# Minibinder mutations against a molybdopterin synthase sulfur carrier subunit

A glycine at the very end of the chain is the signature residue of the target, the molybdopterin synthase sulfur carrier subunit from Betaproteobacteria: in this family, it carries sulfur for molybdenum cofactor synthesis. The starting binder was an 85-residue helical miniprotein with no reliably predicted position on the target. All structures and binding outcomes were computed, not measured.

Target sequence: MTFNFSGSLLRFVGYRRQLAYDASTLGNALNALFADYPELRELLMDQDFAFRRTMRLAINSEVIRGDISRPLTPNDSVEIMTAISGG

Starting binder: PLDFKKYRKELLKRVEKSYLESIKNGDSEDEFLDNTLNVFFKFKKEQEGILKKASEIEREKFKEFKGDVREELFLEYQLKFLRAQ

The two are predicted to dock like this:
Amino acid sequence: MTFNFSGSLLRFVGYRRQLAYDASTLGNALNALFADYPELRELLMDQDFAFRRTMRLAINSEVIRGDISRPLTPNDSVEIMTAISGG
Amino acid sequence: PLDFKKYRKELLKRVEKSYLESIKNGDSEDEFLDNTLNVFFKFKKEQEGILKKASEIEREKFKEFKGDVREELFLEYQLKFLRAQ
């Protein structure tokens, strides 16, 4: 699966627009991501491991409501966005 | 390049002031968020009349820049707020 980043989030992922992980659930993918980029965990998740109100995730361009047990396939693309970006 | 640095400098000043007030008042994360979004909204309304002279291309570039600045400042001050709790 692949994470995609843009905008001001890039500084928290070493300016990598795409990061690939071998994970079968969203939660496992996020844990692998946060092992590499701990500050991103702080921005994205609260202390109960729930998504903060200011963050949006989309799987294959469909916005999701943060079910971390959701299965992923090798071709899945997860986009991480802020709800604040906009003209 | 119109006012790009001036835009960021002024918005930063307002966001920092709002952050400091939220810390002083003991605001919740939700209150901090709502206060910051209100700063962005008010500043956007003030800016709507300024770009009348600029070309369409320059206006589009400046709109992208403004969005990027708001996102940047929010993420920075969200981290500051969370770490102050």

Each variant was built from, and compared with, the template, meaning the best design up to that point. Mutations always refer to the binder, and target residues are marked as such.

## L37F+D68F

As a result of L37F+D68F, predicted affinity fell. The mutations enlarged a hydrophobic side chain in helix 2 and replaced an acid in helix 3 with an aromatic ring. Neither design docked convincingly, so no contacts explained the drop.

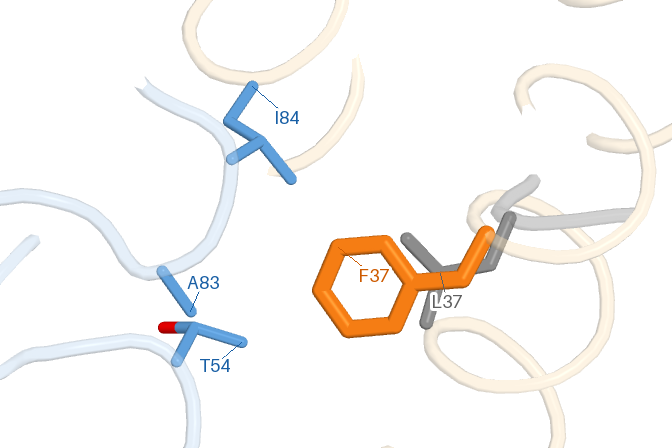
L37F near target T54, A83 and I84, with the old side chain gray, the new one orange and target residues blue. Dashes in these pictures mark polar contacts in a single prediction; the description keeps to bonds found in a majority of the models.

## E29M+L37I+E71T+L82M

The predicted affinity class for E29M+L37I+E71T+L82M was compromised. Helices 2 and 3 each lost a glutamate and had a leucine reshaped. The binding mode remained uncertain, leaving no basis for blaming any one mutation.

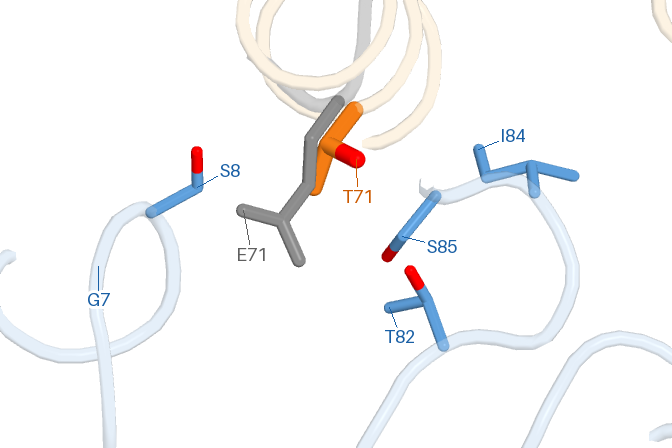
E71T near target G7, S8, T82, I84 and S85.

## D34F+L37F+K44N+F74Y

Here D34F+L37F+K44N+F74Y lowered modelled binding. Helix 2 gained two rings and lost two charges, while position 74 in helix 3 gained a hydroxyl. Again there was no dependable complex to interpret, and the starting design remained the template.

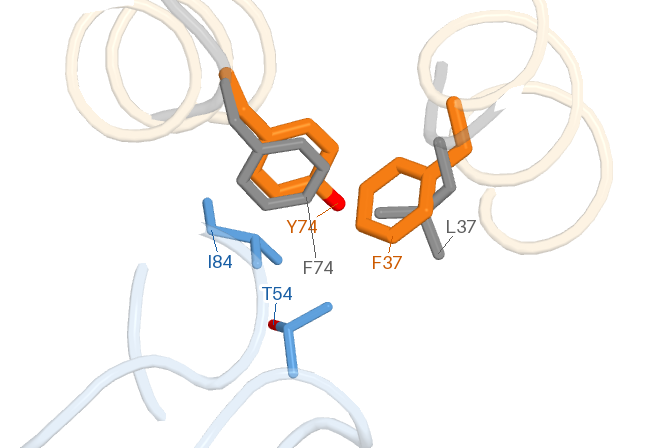
F74Y and L37F near target T54 and I84.

## L33I+R83H

With L33I+R83H, predicted affinity was gained, and a defined complex emerged. I33 in helix 2 rested against target R53 and T54, and H83 near the end of helix 3 hydrogen-bonded to target E42. The branched isoleucine may have fitted that loop better, or the compact histidine may have placed a donor more precisely than a flexible arginine. Their contributions could not be separated. This variant became the template.

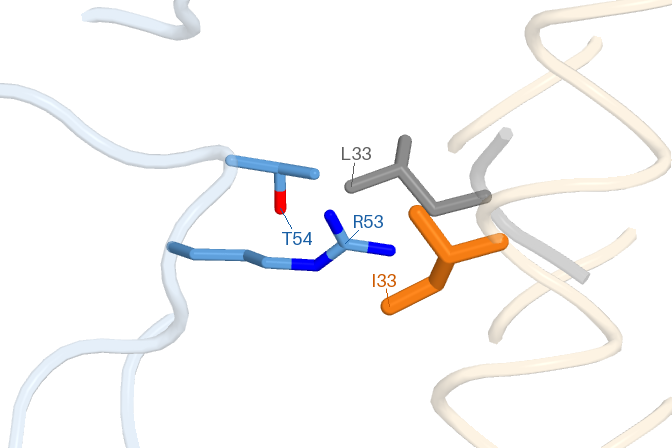
L33I beside target R53 and T54.

## F74A+L79I

The computed affinity class for F74A+L79I was severely compromised. In the template, F74 had covered target T54 and I84, while L79, also in helix 3, had lain against target F12, E42 and L43. The variant had no trustworthy pose. Alanine removed the ring and isoleucine moved a branch toward the backbone, so either could have loosened the packing.

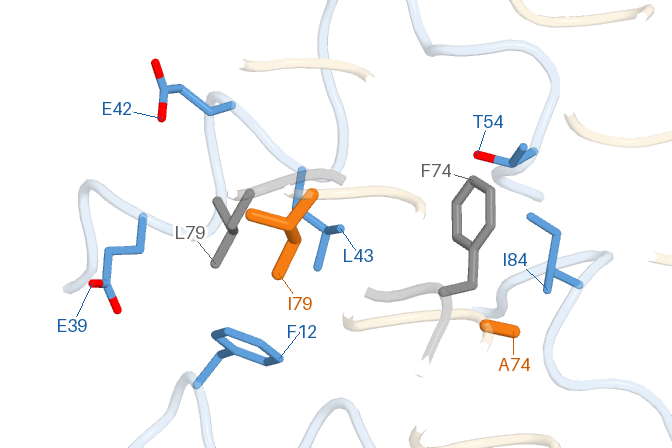
L79I and F74A with target F12, E39, E42, L43, T54 and I84.

## G67S+H83K

Here G67S+H83K sharply lowered predicted binding. G67 in helix 3 had made no consistent contact, whereas H83 had hydrogen-bonded to target E42. Lysine could in principle pair with that glutamate, yet the complex became uncertain. Positive charge at 83 was apparently not enough, although the serine may also have contributed.

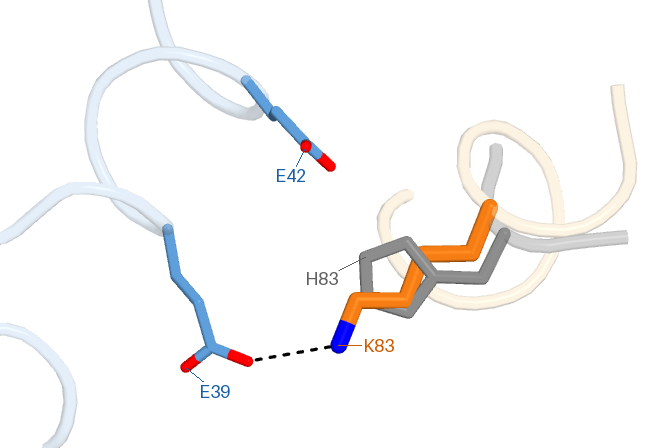
H83K near target E39 and E42.

## E29L+R70T+L75I+L82R

As a result of E29L+R70T+L75I+L82R, much of the predicted affinity was lost, along with the defined pose. E29 had formed a salt bridge with target R52, and R70 a hydrogen bond to the backbone of target G86. L75, midway along the contact face of helix 3, had nestled among target S8, L9, F12, L43 and T82, and L82 had leaned on target E42 and R52. Leucine could not replace the salt bridge, and arginine at 82 may have been repelled by target R52, but the individual costs were unresolved.

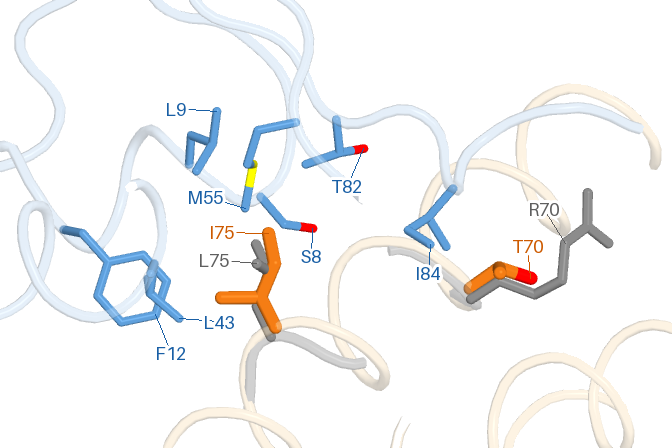
L75I and R70T, overlaid on the template's pose, with target S8, L9, F12, L43, M55, T82 and I84.

## E72D+L82A

Modelled affinity for E72D+L82A dropped to a far poorer class. The template had a backbone hydrogen bond between E72 and target S8, and L82 packed against target E42 and R52. With both side chains shortened, no reliable pose remained. Alanine offers little packing surface, and aspartate has less reach and favors helices less than glutamate, so both were plausible causes.

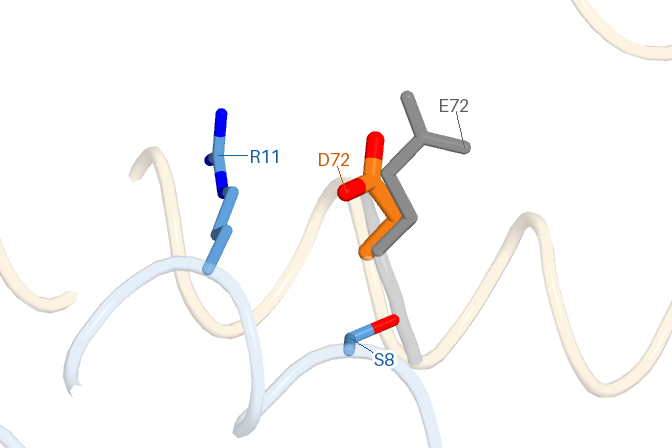
E72D near target S8 and R11.

## E72Q+L82Y

Here E72Q+L82Y lowered predicted binding, though the binder stayed docked. Q72 kept the backbone hydrogen bond to target S8, and Y82 still touched target E42 but no longer R52. L79 picked up contact with target E39, while H83 lost its hydrogen bond to target E42. The larger ring may have displaced the end of helix 3, and removing the charge at 72 may also have mattered.

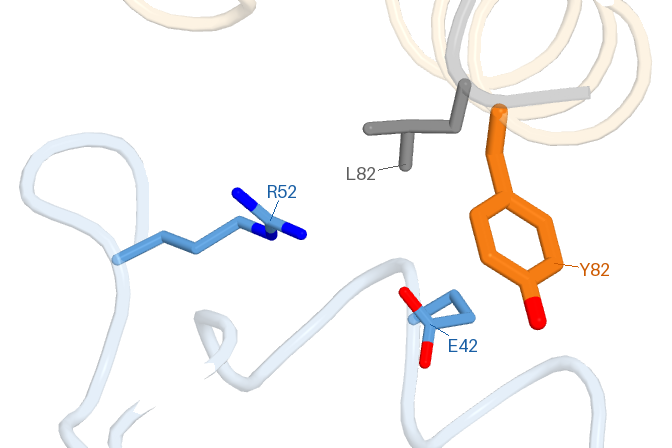
L82Y beside target E42 and R52.

## L75M+L82I

Following L75M+L82I, computed affinity declined and the pose became uncertain. Both mutations preserved hydrophobicity, L75M at the patch around target L9, F12 and L43, and L82I beside target E42 and R52. This suggested that side-chain shape mattered at one or both positions.

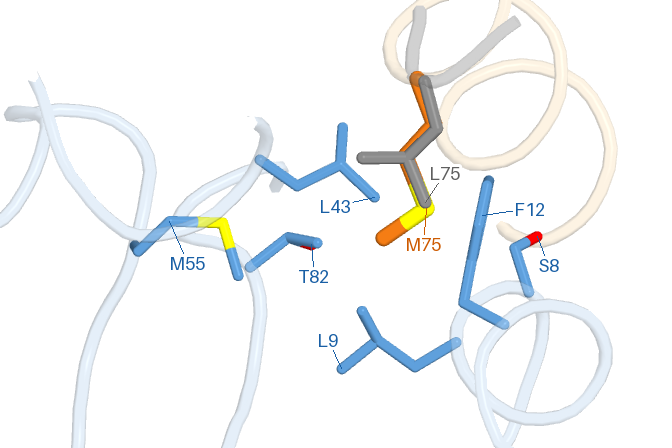
L75M among target S8, L9, F12, L43, M55 and T82.

## L75F+H83W

The expected affinity class for L75F+H83W was compromised. Larger aromatics replaced the leucine in the target's hydrophobic patch and the histidine bonded to target E42, and no clear binding mode survived. Phenylalanine may have crowded the patch, or tryptophan may have presented its donor at the wrong angle.

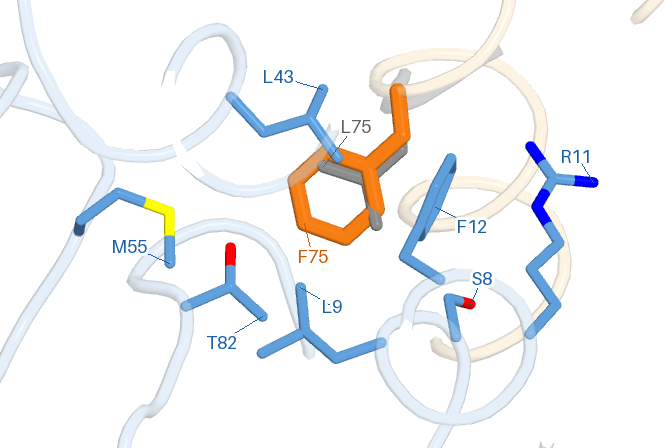
L75F among target S8, L9, R11, F12, L43, M55 and T82.

## I33R+F40M

Here I33R+F40M greatly lowered modelled binding. Both positions lay in helix 2, where I33 had touched target R53 and T54, and F40 had rested on target I84. The variant could not be placed reliably. Arginine next to target R53 risked charge repulsion, and methionine gave up a rigid, flat packing surface.

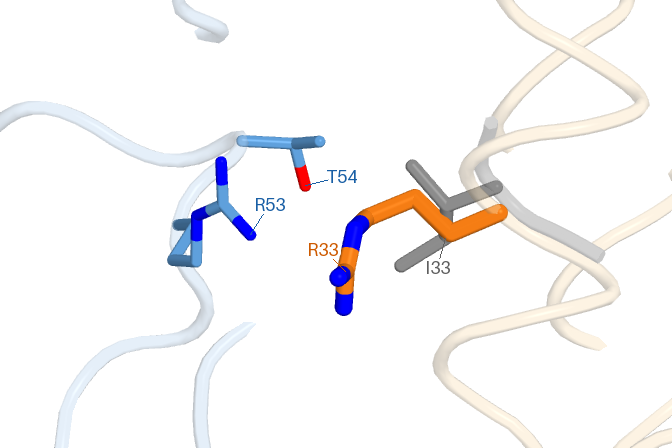
I33R near target R53 and T54.

## L75Y+Q78N

As a result of L75Y+Q78N, predicted affinity fell steeply and docking became unreliable. Tyrosine brought bulk and a hydroxyl to the largely nonpolar patch that L75 had occupied. One helical turn away, Q78 had packed against target L43, which the shorter asparagine was probably less able to reach.

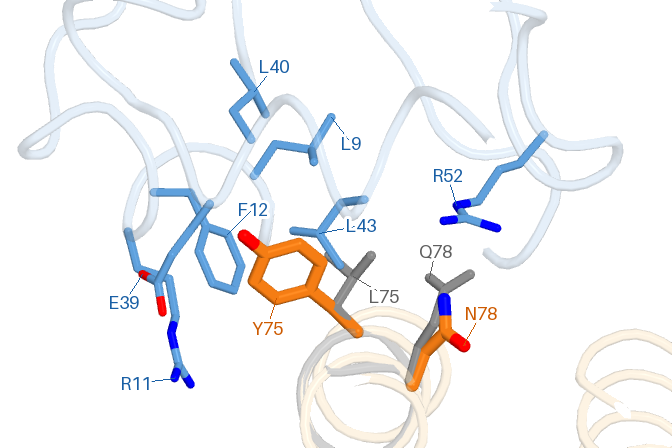
L75Y and Q78N, overlaid on the template's pose, with target L9, R11, F12, E39, L40, L43 and R52.

## R70E+L73F+F74Y+Q78L

The predicted affinity class for R70E+L73F+F74Y+Q78L was greatly improved. Y74 kept the old ring's packing on target T54 and I84 and added a hydrogen bond to T54. L78 met target L43 as glutamine had, but with a fully nonpolar side chain. E70 gave up the arginine's bond to the backbone of target G86 and only grazed target I84 and S85. Position 73 made no consistent contact before or after.

Elsewhere, E29 gained a hydrogen bond and packing with target Q47, L37 reached target I84, and L82 lost touch with target R52. Y74 and L78 offered the likeliest explanations, but neither was tested alone, and F74Y had earlier appeared in a poorer variant of the starting design. All four mutations passed into the new template.

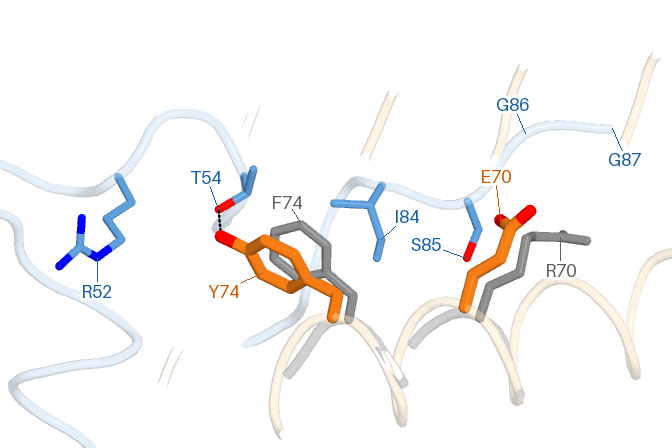
F74Y and R70E with target R52, T54, I84, S85, G86 and G87.

## I33D+L75D+E76Q+H83N

Here I33D+L75D+E76Q+H83N cut predicted binding drastically and left no credible pose. I33 had packed on target R53, E76 had merely brushed target R11, and H83 had bonded to target E42. The most obvious liability was aspartate at 75, because burying a charge among target L9, F12 and L43 would be costly. The other mutations could have added to the loss.

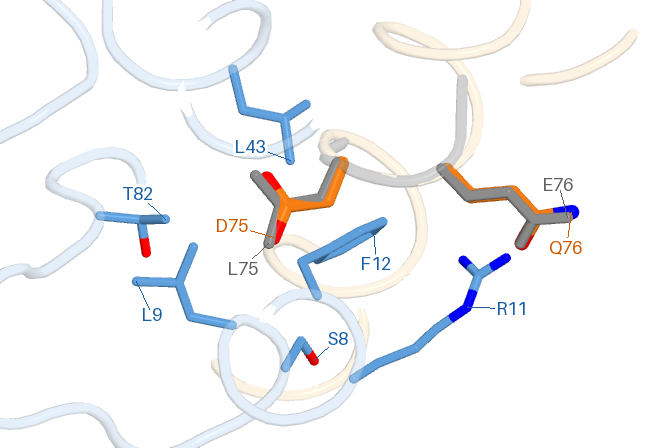
L75D and E76Q, overlaid on the template's pose, with target S8, L9, R11, F12, L43 and T82.

## P1N+G67N

As a result of P1N+G67N, predicted affinity rose. Position 1, at the binder's N-terminus, had no lasting target contact in either form. G67 had made a backbone hydrogen bond to target S85, whereas N67 both hydrogen-bonded to that serine and packed against it. E29 lost its contacts with target Q47. The asparagine's added grip on the target's tail was the more likely source of the gain, though it was not isolated. Both mutations were kept.

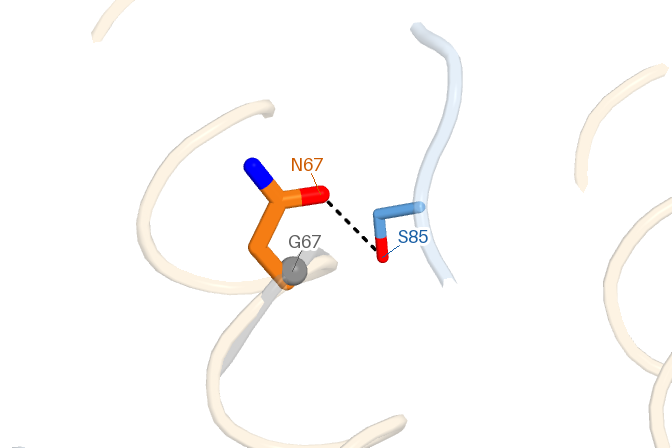
G67N beside target S85.

## Resulting design

The best design carried P1N+L33I+G67N+R70E+L73F+F74Y+Q78L+R83H. It had a confidently modelled interface and was predicted to bind far better than the starting design.

Final binder: NLDFKKYRKELLKRVEKSYLESIKNGDSEDEFIDNTLNVFFKFKKEQEGILKKASEIEREKFKEFKNDVEEEFYLEYLLKFLHAQ

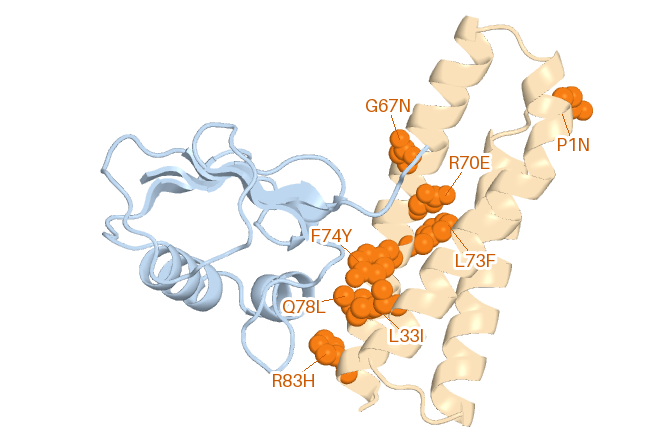
The whole final complex, with the target pale blue, the binder pale orange and side chains that differ from the start as orange spheres.

## What the target wants

The predictions favored a row of leucines on helix 3. L75 sat among target S8, L9, F12 and L43, with L78 and L79 extending the cover over L43 and L82 resting on target E42. Beside them, the models favored an aromatic ring with a hydrogen-bonding tip, Y74, against target T54, T82 and I84. L37 and F40 supplied further nonpolar packing on target I84.

Around this core, the preferred design offered matched polar partners. Acids at 29, 34 and 72 formed salt bridges with target R52, R53 and R11, respectively. E71 hydrogen-bonded to target S8 and T82, N67 to target S85, and H83 to target E42.

The predictions argued against replacing L75, L82 or H83, stripping the ring from 74, or putting a charge at 33, where isoleucine had arrived with the first defined pose. Every variant that did so fared worse, although each carried several mutations, so these cautions rested on combinations.